# Reading an antibody interface on Rab-7B

A leucine on one helix of Rab-7B, a Ras-related protein from Dictyostelia, lies where the starting antibody's heavy and light chains converge, offering a greasy spot among charged neighbors. Every structure and outcome here is computed, with nothing measured at the bench.

Target: MTKGRKIIKVVIIGEKSVGKTSILRRYVDKRFVTLKPTIGVDFVMVSENMVTLQLWDTSGQERFRSLEISYYRGADYCILVFDVTNEKTLYDLKLWRDDFIEKTEIRDPILFPFIILGNKIDDPNRVVTEKAAIQWCKDNIGGNLTYFDTSAKDNINIEQVFKHISNQCENQPQSNEIPPEQLISLTEKKSNQSSCC

Starting antibody: VH: QVQLVQSGAEVKKPGSSVKVSCKASGGSVYDFGVSWVRQAPGQGLEWMGGINLRFGRINYAQKFQGRVTITADESTSTAYMELSSLRSEDTAVYYCARADLGLGGVLDIWGQGTMVTVSS VL: DIQMTQSPSTLSASVGDRVTITCRASRDIGKNLAWYQQKPGKAPKLLIYLASKLQSGVPSRFSGSGSGTEFTLTISSLQPDDFATYYCQQNFRYLRYTFGGGTKVEIK

A model of the two together, with the target as the first chain:
Amino acid sequence: MTKGRKIIKVVIIGEKSVGKTSILRRYVDKRFVTLKPTIGVDFVMVSENMVTLQLWDTSGQERFRSLEISYYRGADYCILVFDVTNEKTLYDLKLWRDDFIEKTEIRDPILFPFIILGNKIDDPNRVVTEKAAIQWCKDNIGGNLTYFDTSAKDNINIEQVFKHISNQCENQPQSNEIPPEQLISLTEKKSNQSSCC
Amino acid sequence: QVQLVQSGAEVKKPGSSVKVSCKASGGSVYDFGVSWVRQAPGQGLEWMGGINLRFGRINYAQKFQGRVTITADESTSTAYMELSSLRSEDTAVYYCARADLGLGGVLDIWGQGTMVTVSS
Amino acid sequence: DIQMTQSPSTLSASVGDRVTITCRASRDIGKNLAWYQQKPGKAPKLLIYLASKLQSGVPSRFSGSGSGTEFTLTISSLQPDDFATYYCQQNFRYLRYTFGGGTKVEIK
Repeated sequence: MTKGRKIIKVVIIGEKSVGKTSILRRYVDKRFVTLKPTIGVDFVMVSENMVTLQLWDTSGQERFRSLEISYYRGADYCILVFDVTNEKTLYDLKLWRDDFIEKTEIRDPILFPFIILGNKIDDPNRVVTEKAAIQWCKDNIGGNLTYFDTSAKDNINIEQVFKHISNQCENQPQSNEIPPEQLISLTEKKSNQSSCC
Repeated sequence: QVQLVQSGAEVKKPGSSVKVSCKASGGSVYDFGVSWVRQAPGQGLEWMGGINLRFGRINYAQKFQGRVTITADESTSTAYMELSSLRSEDTAVYYCARADLGLGGVLDIWGQGTMVTVSS
Repeated sequence: DIQMTQSPSTLSASVGDRVTITCRASRDIGKNLAWYQQKPGKAPKLLIYLASKLQSGVPSRFSGSGSGTEFTLTISSLQPDDFATYYCQQNFRYLRYTFGGGTKVEIK
């Protein structure tokens, strides 16, 4: 297996100021990654076990009321982030999920793997409990979802989220395609998405 | 405390258009979605479409696509529904309702309804 | 579009009766279902959201159950104020709704 690793596209969406970029920055800290120059970062490539995660951070795009389909196209996972100190950001996830489903034209959204992150659990002003968030998501998002409490500030559960994704994708070793330049380069790269799971 | 108050009853001729307004008080039409639902005499409820300004989303039921236009004006906190090419079967009460995300997008607050009569 | 089939279309009952109204969705909608009550000449009123949760101010004799494709509204002991028409509505996707055909509950 000297060829490229299997590439898994992960889209990270949610309201502004819930910490999407902070989660991504915490995860990539001191990791071997491929980055764009500091202007106009569209995605980051990170090697995790036997797969390469292509992470798309949509922060800064929320002000345009809609994200371009290119951010969503080919996504294998969708991470929905809310702020546990602001329950409206939890409720907003229904609109973010619906926007994702509409633009990707997923035929059966019940089967698509959504990952829900309740971020900022380090903040003493928490108003959304883990139990309440899970129940709300089961009732309103439904389907194939997984939940994590997270803190980018205190580095709680950040690695666990992305290892969860990589572990689920390792069940298909014949599809391990790792671009050689991504293993040794810090230069930003854009890769085609391949199906996982 | 959100209240939705609709414009008054209208009598229209076939082929014309009607525009019904829905003014929100105690809240802003920017902060929640507004749906339009109609009910012909003796009939059930029929969802026509809705708008959410914050997300720039406008959706129409397929039956009304091409004849209905839904807009909203944040500065006056008012939503509008315009139905064109009216027919006698468009005679109905037209309701606006808030689609509240906190309750999964259900219609938790309704306007009083606007009777539109289409007759020759 | 998601089709909502409601039954029965009309139901005759006496005060004190237990009343059950059913609603079926053409696809799995999870718990994204609401129930409304409408009296003649009035706007509909939200009773139940998320299939089973009571809206504030709704009497506890009303209850909802179900998930996926099959849902029920139950009135445990019918009161005179409960003679009305009841509608189910799916909200699986925001602002893409469909109502059931309605159930008129009439005095026997």

That leucine is Leu95. Antibody residues are always marked heavy or light, and all others belong to the target. Numbering runs sequentially along each chain, without an antibody numbering scheme. Each mutant is compared with the baseline, the best design so far.

## Heavy phenylalanine 55 to leucine

In CDR-H2, heavy Phe55 rests against Leu95 and Trp96. Can a smaller hydrophobic side chain do the same job?

Prediction: Computed binding goes down sharply, and no reliable pose emerges. The broad ring probably covers this patch in a way leucine cannot.

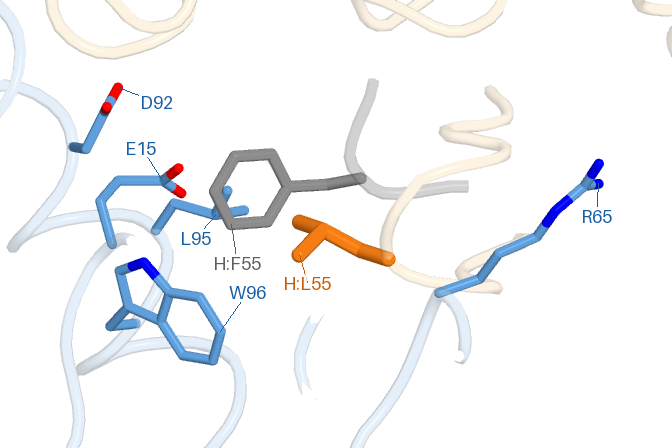
Heavy phenylalanine 55 (gray) to leucine (orange), with target Arg65, Leu95 and Trp96 among the residues in blue. Here and below, any dashes link polar atoms that lie close in one sampled model; the text goes by what most predictions agree on, which may be fewer bonds.

## Light phenylalanine 92 to leucine

Light Phe92, in CDR-L3, leans on Ile110. What does the same swap do here?

Prediction: The mutant scores level with the baseline, which stays. Leucine only grazes Lys94, Arg97, Asp98 and Ile110. Heavy Asp31 gains a salt bridge to Lys88 and the CDR-H3 backbone bonds to Trp136 and Asn140, while heavy Arg54 loses Glu15. These shifts may cancel out.

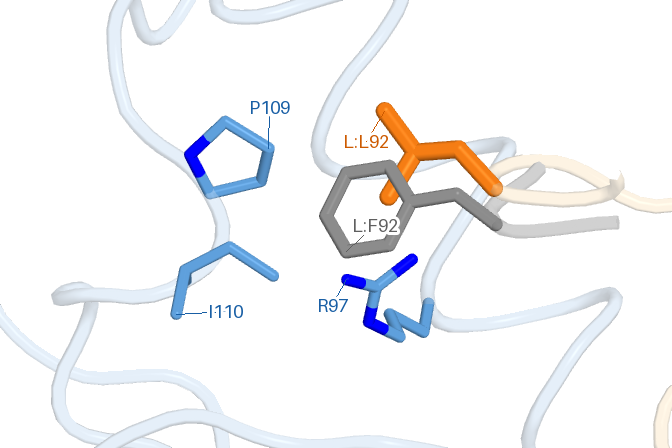
Light phenylalanine 92 to leucine, beside Arg97, Pro109 and Ile110.

## Heavy leucine 53 to threonine

Heavy Leu53, in CDR-H2, just brushes Arg65. How much can a small polar replacement matter?

Prediction: Computed binding goes up greatly, and this becomes the baseline. Threonine makes no lasting target contact, but backbone hydrogen bonds appear from heavy Gly102 to Trp136 and from light Phe92 to Arg97. The effect seems indirect, perhaps through how the loops settle.

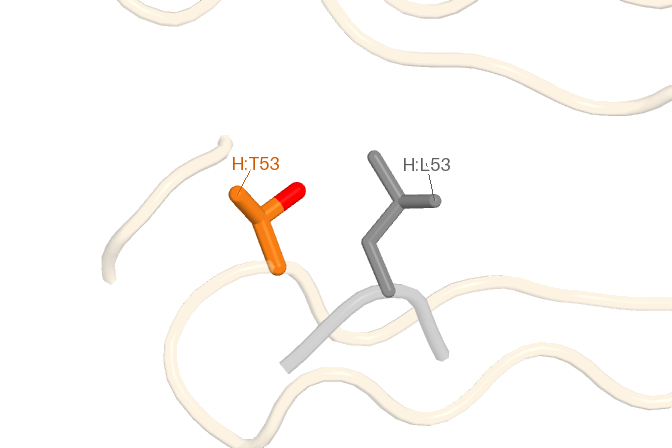
Heavy leucine 53 to threonine, with no target residue near enough to draw.

## Heavy glycine 56 to aspartate

Heavy Gly56, in the same loop, has no steady hold on the target. What follows from adding an acidic side chain?

Prediction: The edit is expected to reduce affinity. Aspartate finds no partner, and light Arg93 stops packing against Glu102. The loop may need glycine's backbone freedom, though the contacts leave the cause open.

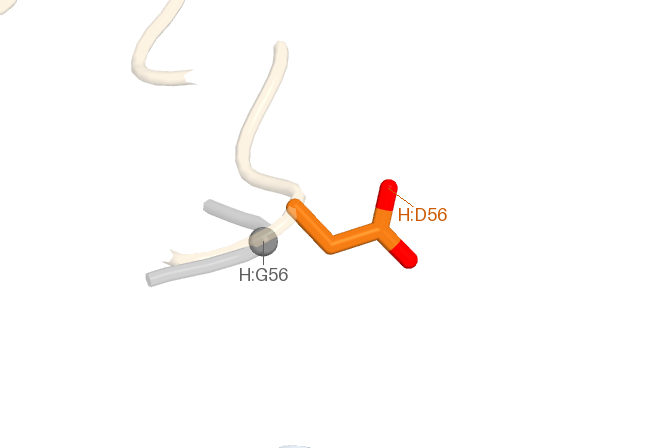
Heavy glycine 56 to aspartate, with no target residue in drawing range.

## Heavy leucine 103 to serine

In CDR-H3, heavy Leu103 lightly touches Asn140. How does a short hydroxyl side chain compare?

Prediction: This mutant scores above the baseline and replaces it. Serine touches Asn140 just as lightly. Heavy Phe55 now packs against Arg65, although heavy Arg54 nears that like charge and heavy Arg57 loses its salt bridge to Asp99. Serine may better suit a polar spot that buries little of the leucine.

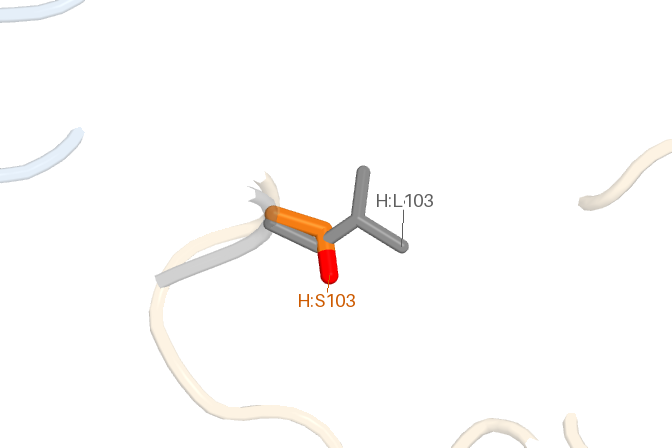
Heavy leucine 103 to serine, with no target residue close enough to show.

## Light tyrosine 94 to asparagine

Light Tyr94, in CDR-L3, lies against Leu95 and makes a backbone hydrogen bond with Asp98. Will a compact amide serve?

Prediction: The mutant scores far below the baseline, with no dependable pose. Asparagine could in principle keep a backbone bond, so the missing ring over Leu95 is the likelier cause.

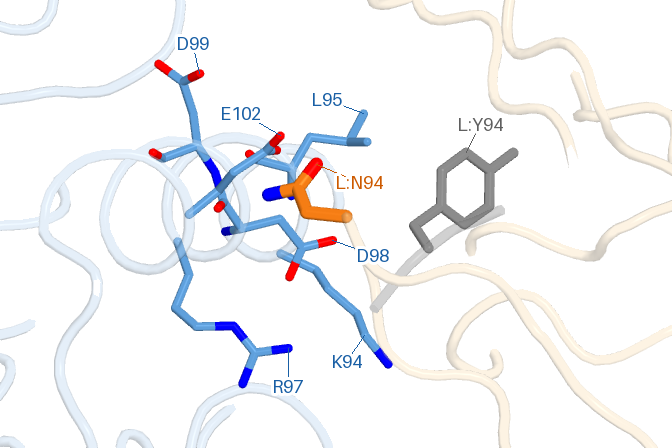
Light tyrosine 94 to asparagine, overlaid on the baseline pose near Leu95 and Asp98.

## Heavy arginine 54 to tyrosine

Heavy Arg54, in CDR-H2, forms a salt bridge with Asp92 and a backbone hydrogen bond with Arg65, whose positive charge sits close by. What happens with a neutral ring?

Prediction: Computed binding goes down. Tyrosine packs against Arg65 and Lys88, but both polar links vanish, and light Phe92 leaves Ile110. The salt bridge apparently outweighs the nearby repulsion.

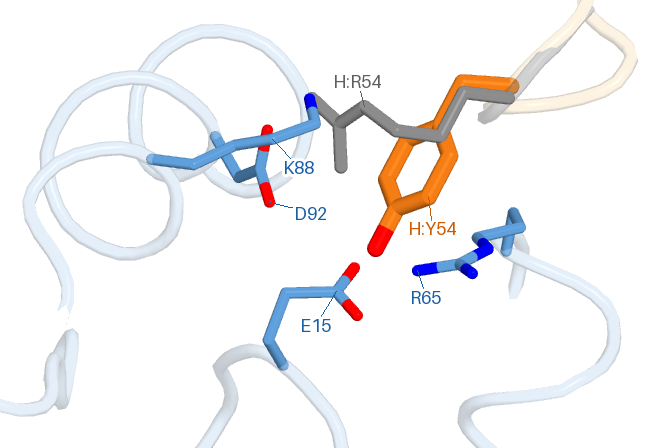
Heavy arginine 54 to tyrosine, with Arg65, Lys88 and Asp92.

## Heavy glycine 104 to tryptophan

Heavy Gly104, in CDR-H3, hydrogen-bonds to Lys94 through the backbone. What does a large ring bring?

Prediction: A large drop in affinity is expected, and the antibody has no convincing placement. A backbone this close to the target probably leaves no room for tryptophan.

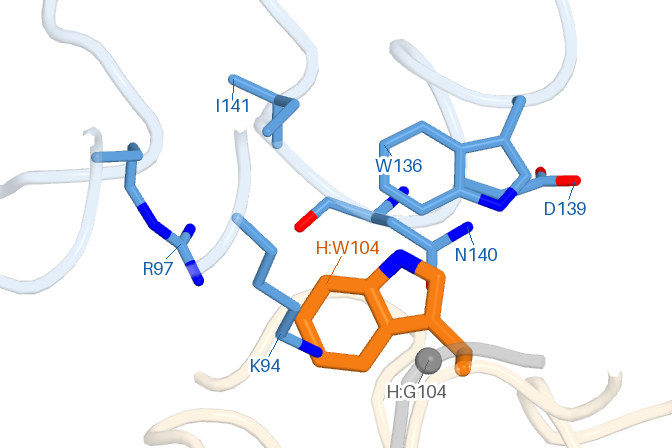
Heavy glycine 104 to tryptophan, overlaid on the baseline pose near Lys94, Trp136 and Asn140.

## Light phenylalanine 92 to tyrosine

Light Phe92 now packs against Ile101, Pro109 and Ile110, with a backbone bond to Arg97. Does an added hydroxyl change things?

Prediction: The mutant scores below the baseline. The backbone bond survives, but the packing is lost. Since leucine was tolerated on an earlier baseline, this patch may care more about nonpolar character than about a ring.

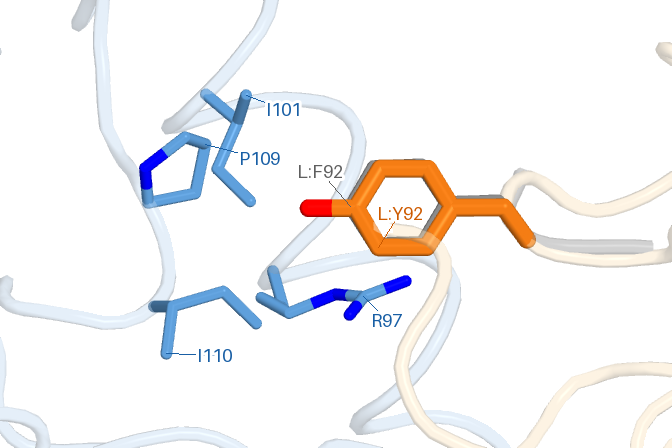
Light phenylalanine 92 to tyrosine, beside Arg97, Ile101, Pro109 and Ile110.

## Heavy phenylalanine 55 to glutamate

Heavy Phe55 currently contacts Arg65 as well as Leu95 and Trp96. Could an acid pair with that arginine?

Prediction: Computed binding goes down steeply, leaving no trustworthy pose. Glutamate would put charge against hydrophobic residues and near Asp92. As with leucine, losing the ring is probably central.

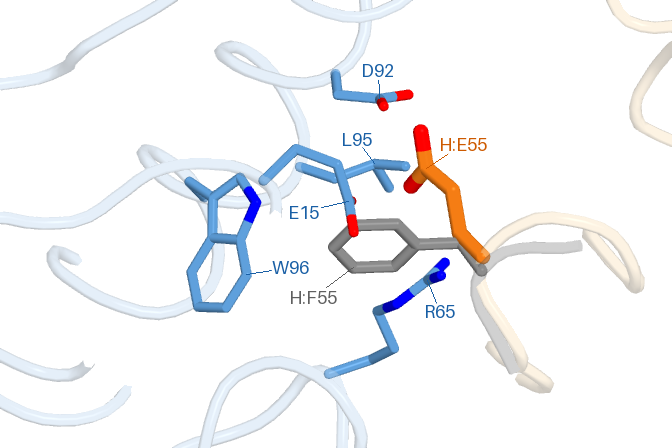
Heavy phenylalanine 55 to glutamate, overlaid on the baseline pose with Arg65, Asp92, Leu95 and Trp96.

## Heavy leucine 101 to phenylalanine

Heavy Leu101, in CDR-H3, nestles against Tyr91 and Leu95. How does a larger hydrophobic group fare?

Prediction: This edit is expected to reduce affinity greatly, and the pose becomes uncertain. The rigid ring may not fit where a branched chain does.

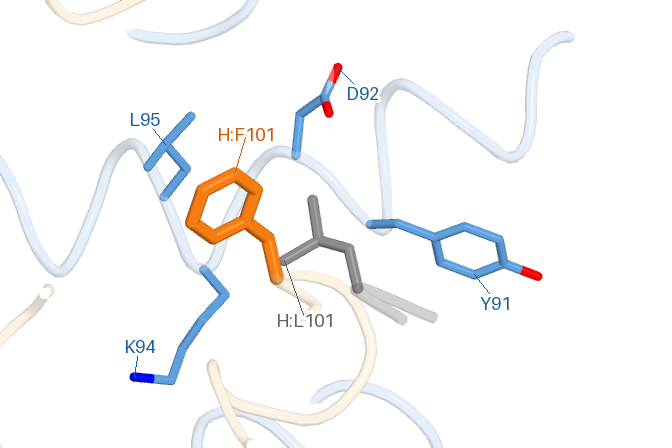
Heavy leucine 101 to phenylalanine, near Tyr91, Lys94 and Leu95.

## Heavy leucine 101 to glycine

What if heavy Leu101, still against Tyr91 and Leu95, loses its side chain altogether?

Prediction: The mutant scores far below the baseline, again without a settled pose. Glycine presumably leaves a gap and loosens the loop. Together with phenylalanine, this suggests a need for a particular size and shape.

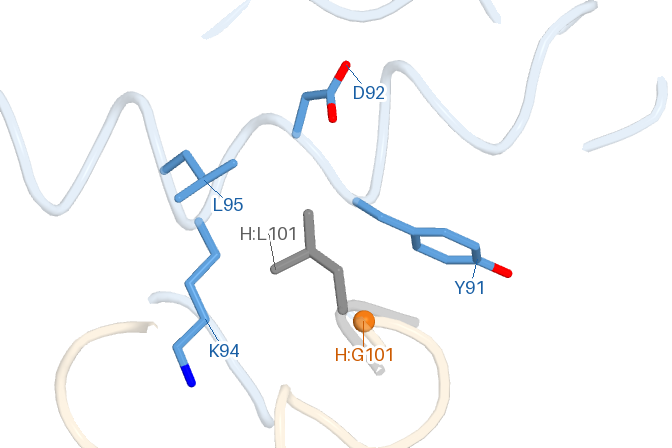
Heavy leucine 101 to glycine, overlaid on the baseline pose near Tyr91 and Leu95.

## Heavy glycine 102 to proline

Next door, heavy Gly102 makes a backbone hydrogen bond with Trp136. What comes of trading flexibility for rigidity?

Prediction: The edit is expected to enhance affinity and joins the baseline. Proline keeps the bond and packs against Tyr91, while heavy Leu101 slips off Leu95. It may hold the loop in a useful shape while adding nonpolar surface.

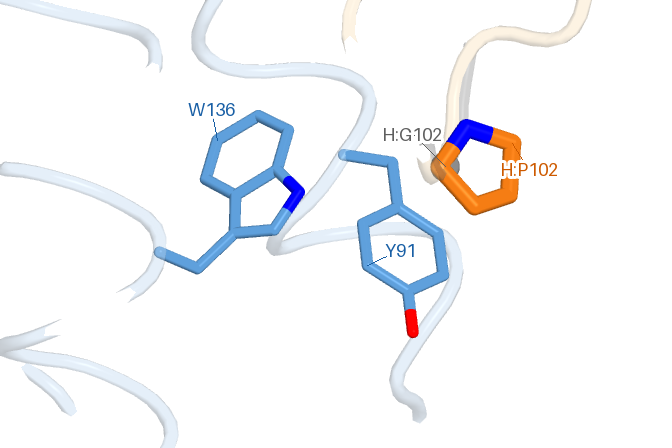
Heavy glycine 102 to proline, with Tyr91 and Trp136.

## Heavy leucine 101 to tyrosine

With proline beside it, heavy Leu101 packs only against Tyr91. Does a hydroxyl-bearing ring suit this arrangement?

Prediction: Computed binding goes down a long way, and no credible pose is found. The position still seems to need leucine's shape.

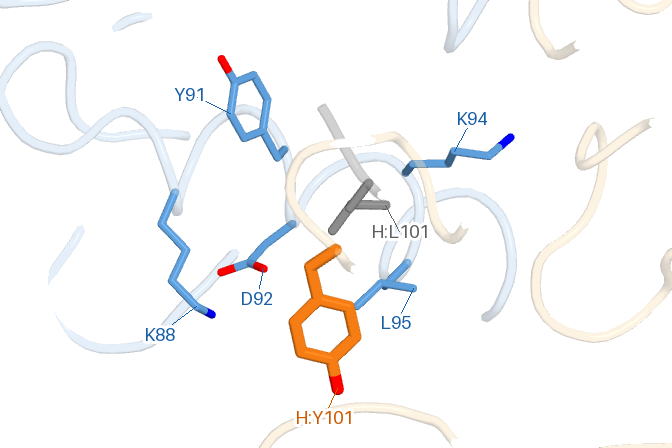
Heavy leucine 101 to tyrosine, near Tyr91, Asp92, Lys94 and Leu95.

## What this target wants

The best design carries heavy leucine 53 to threonine, heavy leucine 103 to serine and heavy glycine 102 to proline. It scores far above the start, with a confidently modelled interface.

Final antibody: VH: QVQLVQSGAEVKKPGSSVKVSCKASGGSVYDFGVSWVRQAPGQGLEWMGGINTRFGRINYAQKFQGRVTITADESTSTAYMELSSLRSEDTAVYYCARADLPSGGVLDIWGQGTMVTVSS VL: DIQMTQSPSTLSASVGDRVTITCRASRDIGKNLAWYQQKPGKAPKLLIYLASKLQSGVPSRFSGSGSGTEFTLTISSLQPDDFATYYCQQNFRYLRYTFGGGTKVEIK

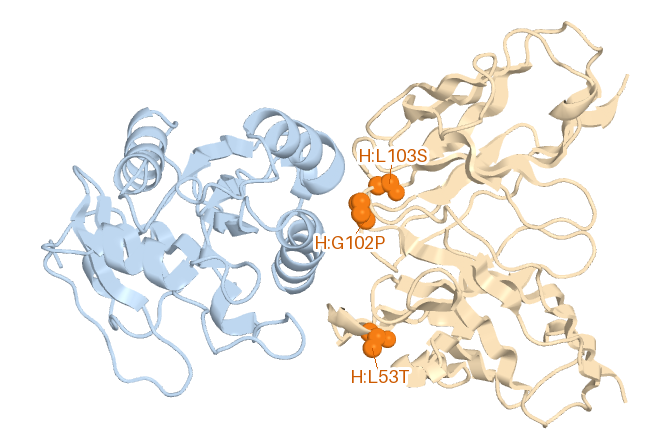
The final complex, with the target pale blue, the antibody pale orange and the changed side chains as orange spheres.

The predictions favor aromatic rings at heavy 55 and light 94 over Leu95, with heavy Leu101 and heavy Pro102 against Tyr91. They also favor a nonpolar side chain at light 92 by Pro109 and Ile110, and arginine at heavy 54 to pair with Asp92. Small polar residues do better than leucine at heavy 53 and 103, which hardly reach the target.

Lys94 hydrogen-bonds with heavy Gly104, light Asn32 and light Asn91. Light Lys53 pairs with Asp139 and light Arg96 with Glu102, although those light-chain positions are untested.

The edits to avoid, on these predictions, remove the rings over Leu95, resize heavy Leu101, add bulk at heavy Gly104, put an acid at heavy 56 or add a hydroxyl to light Phe92.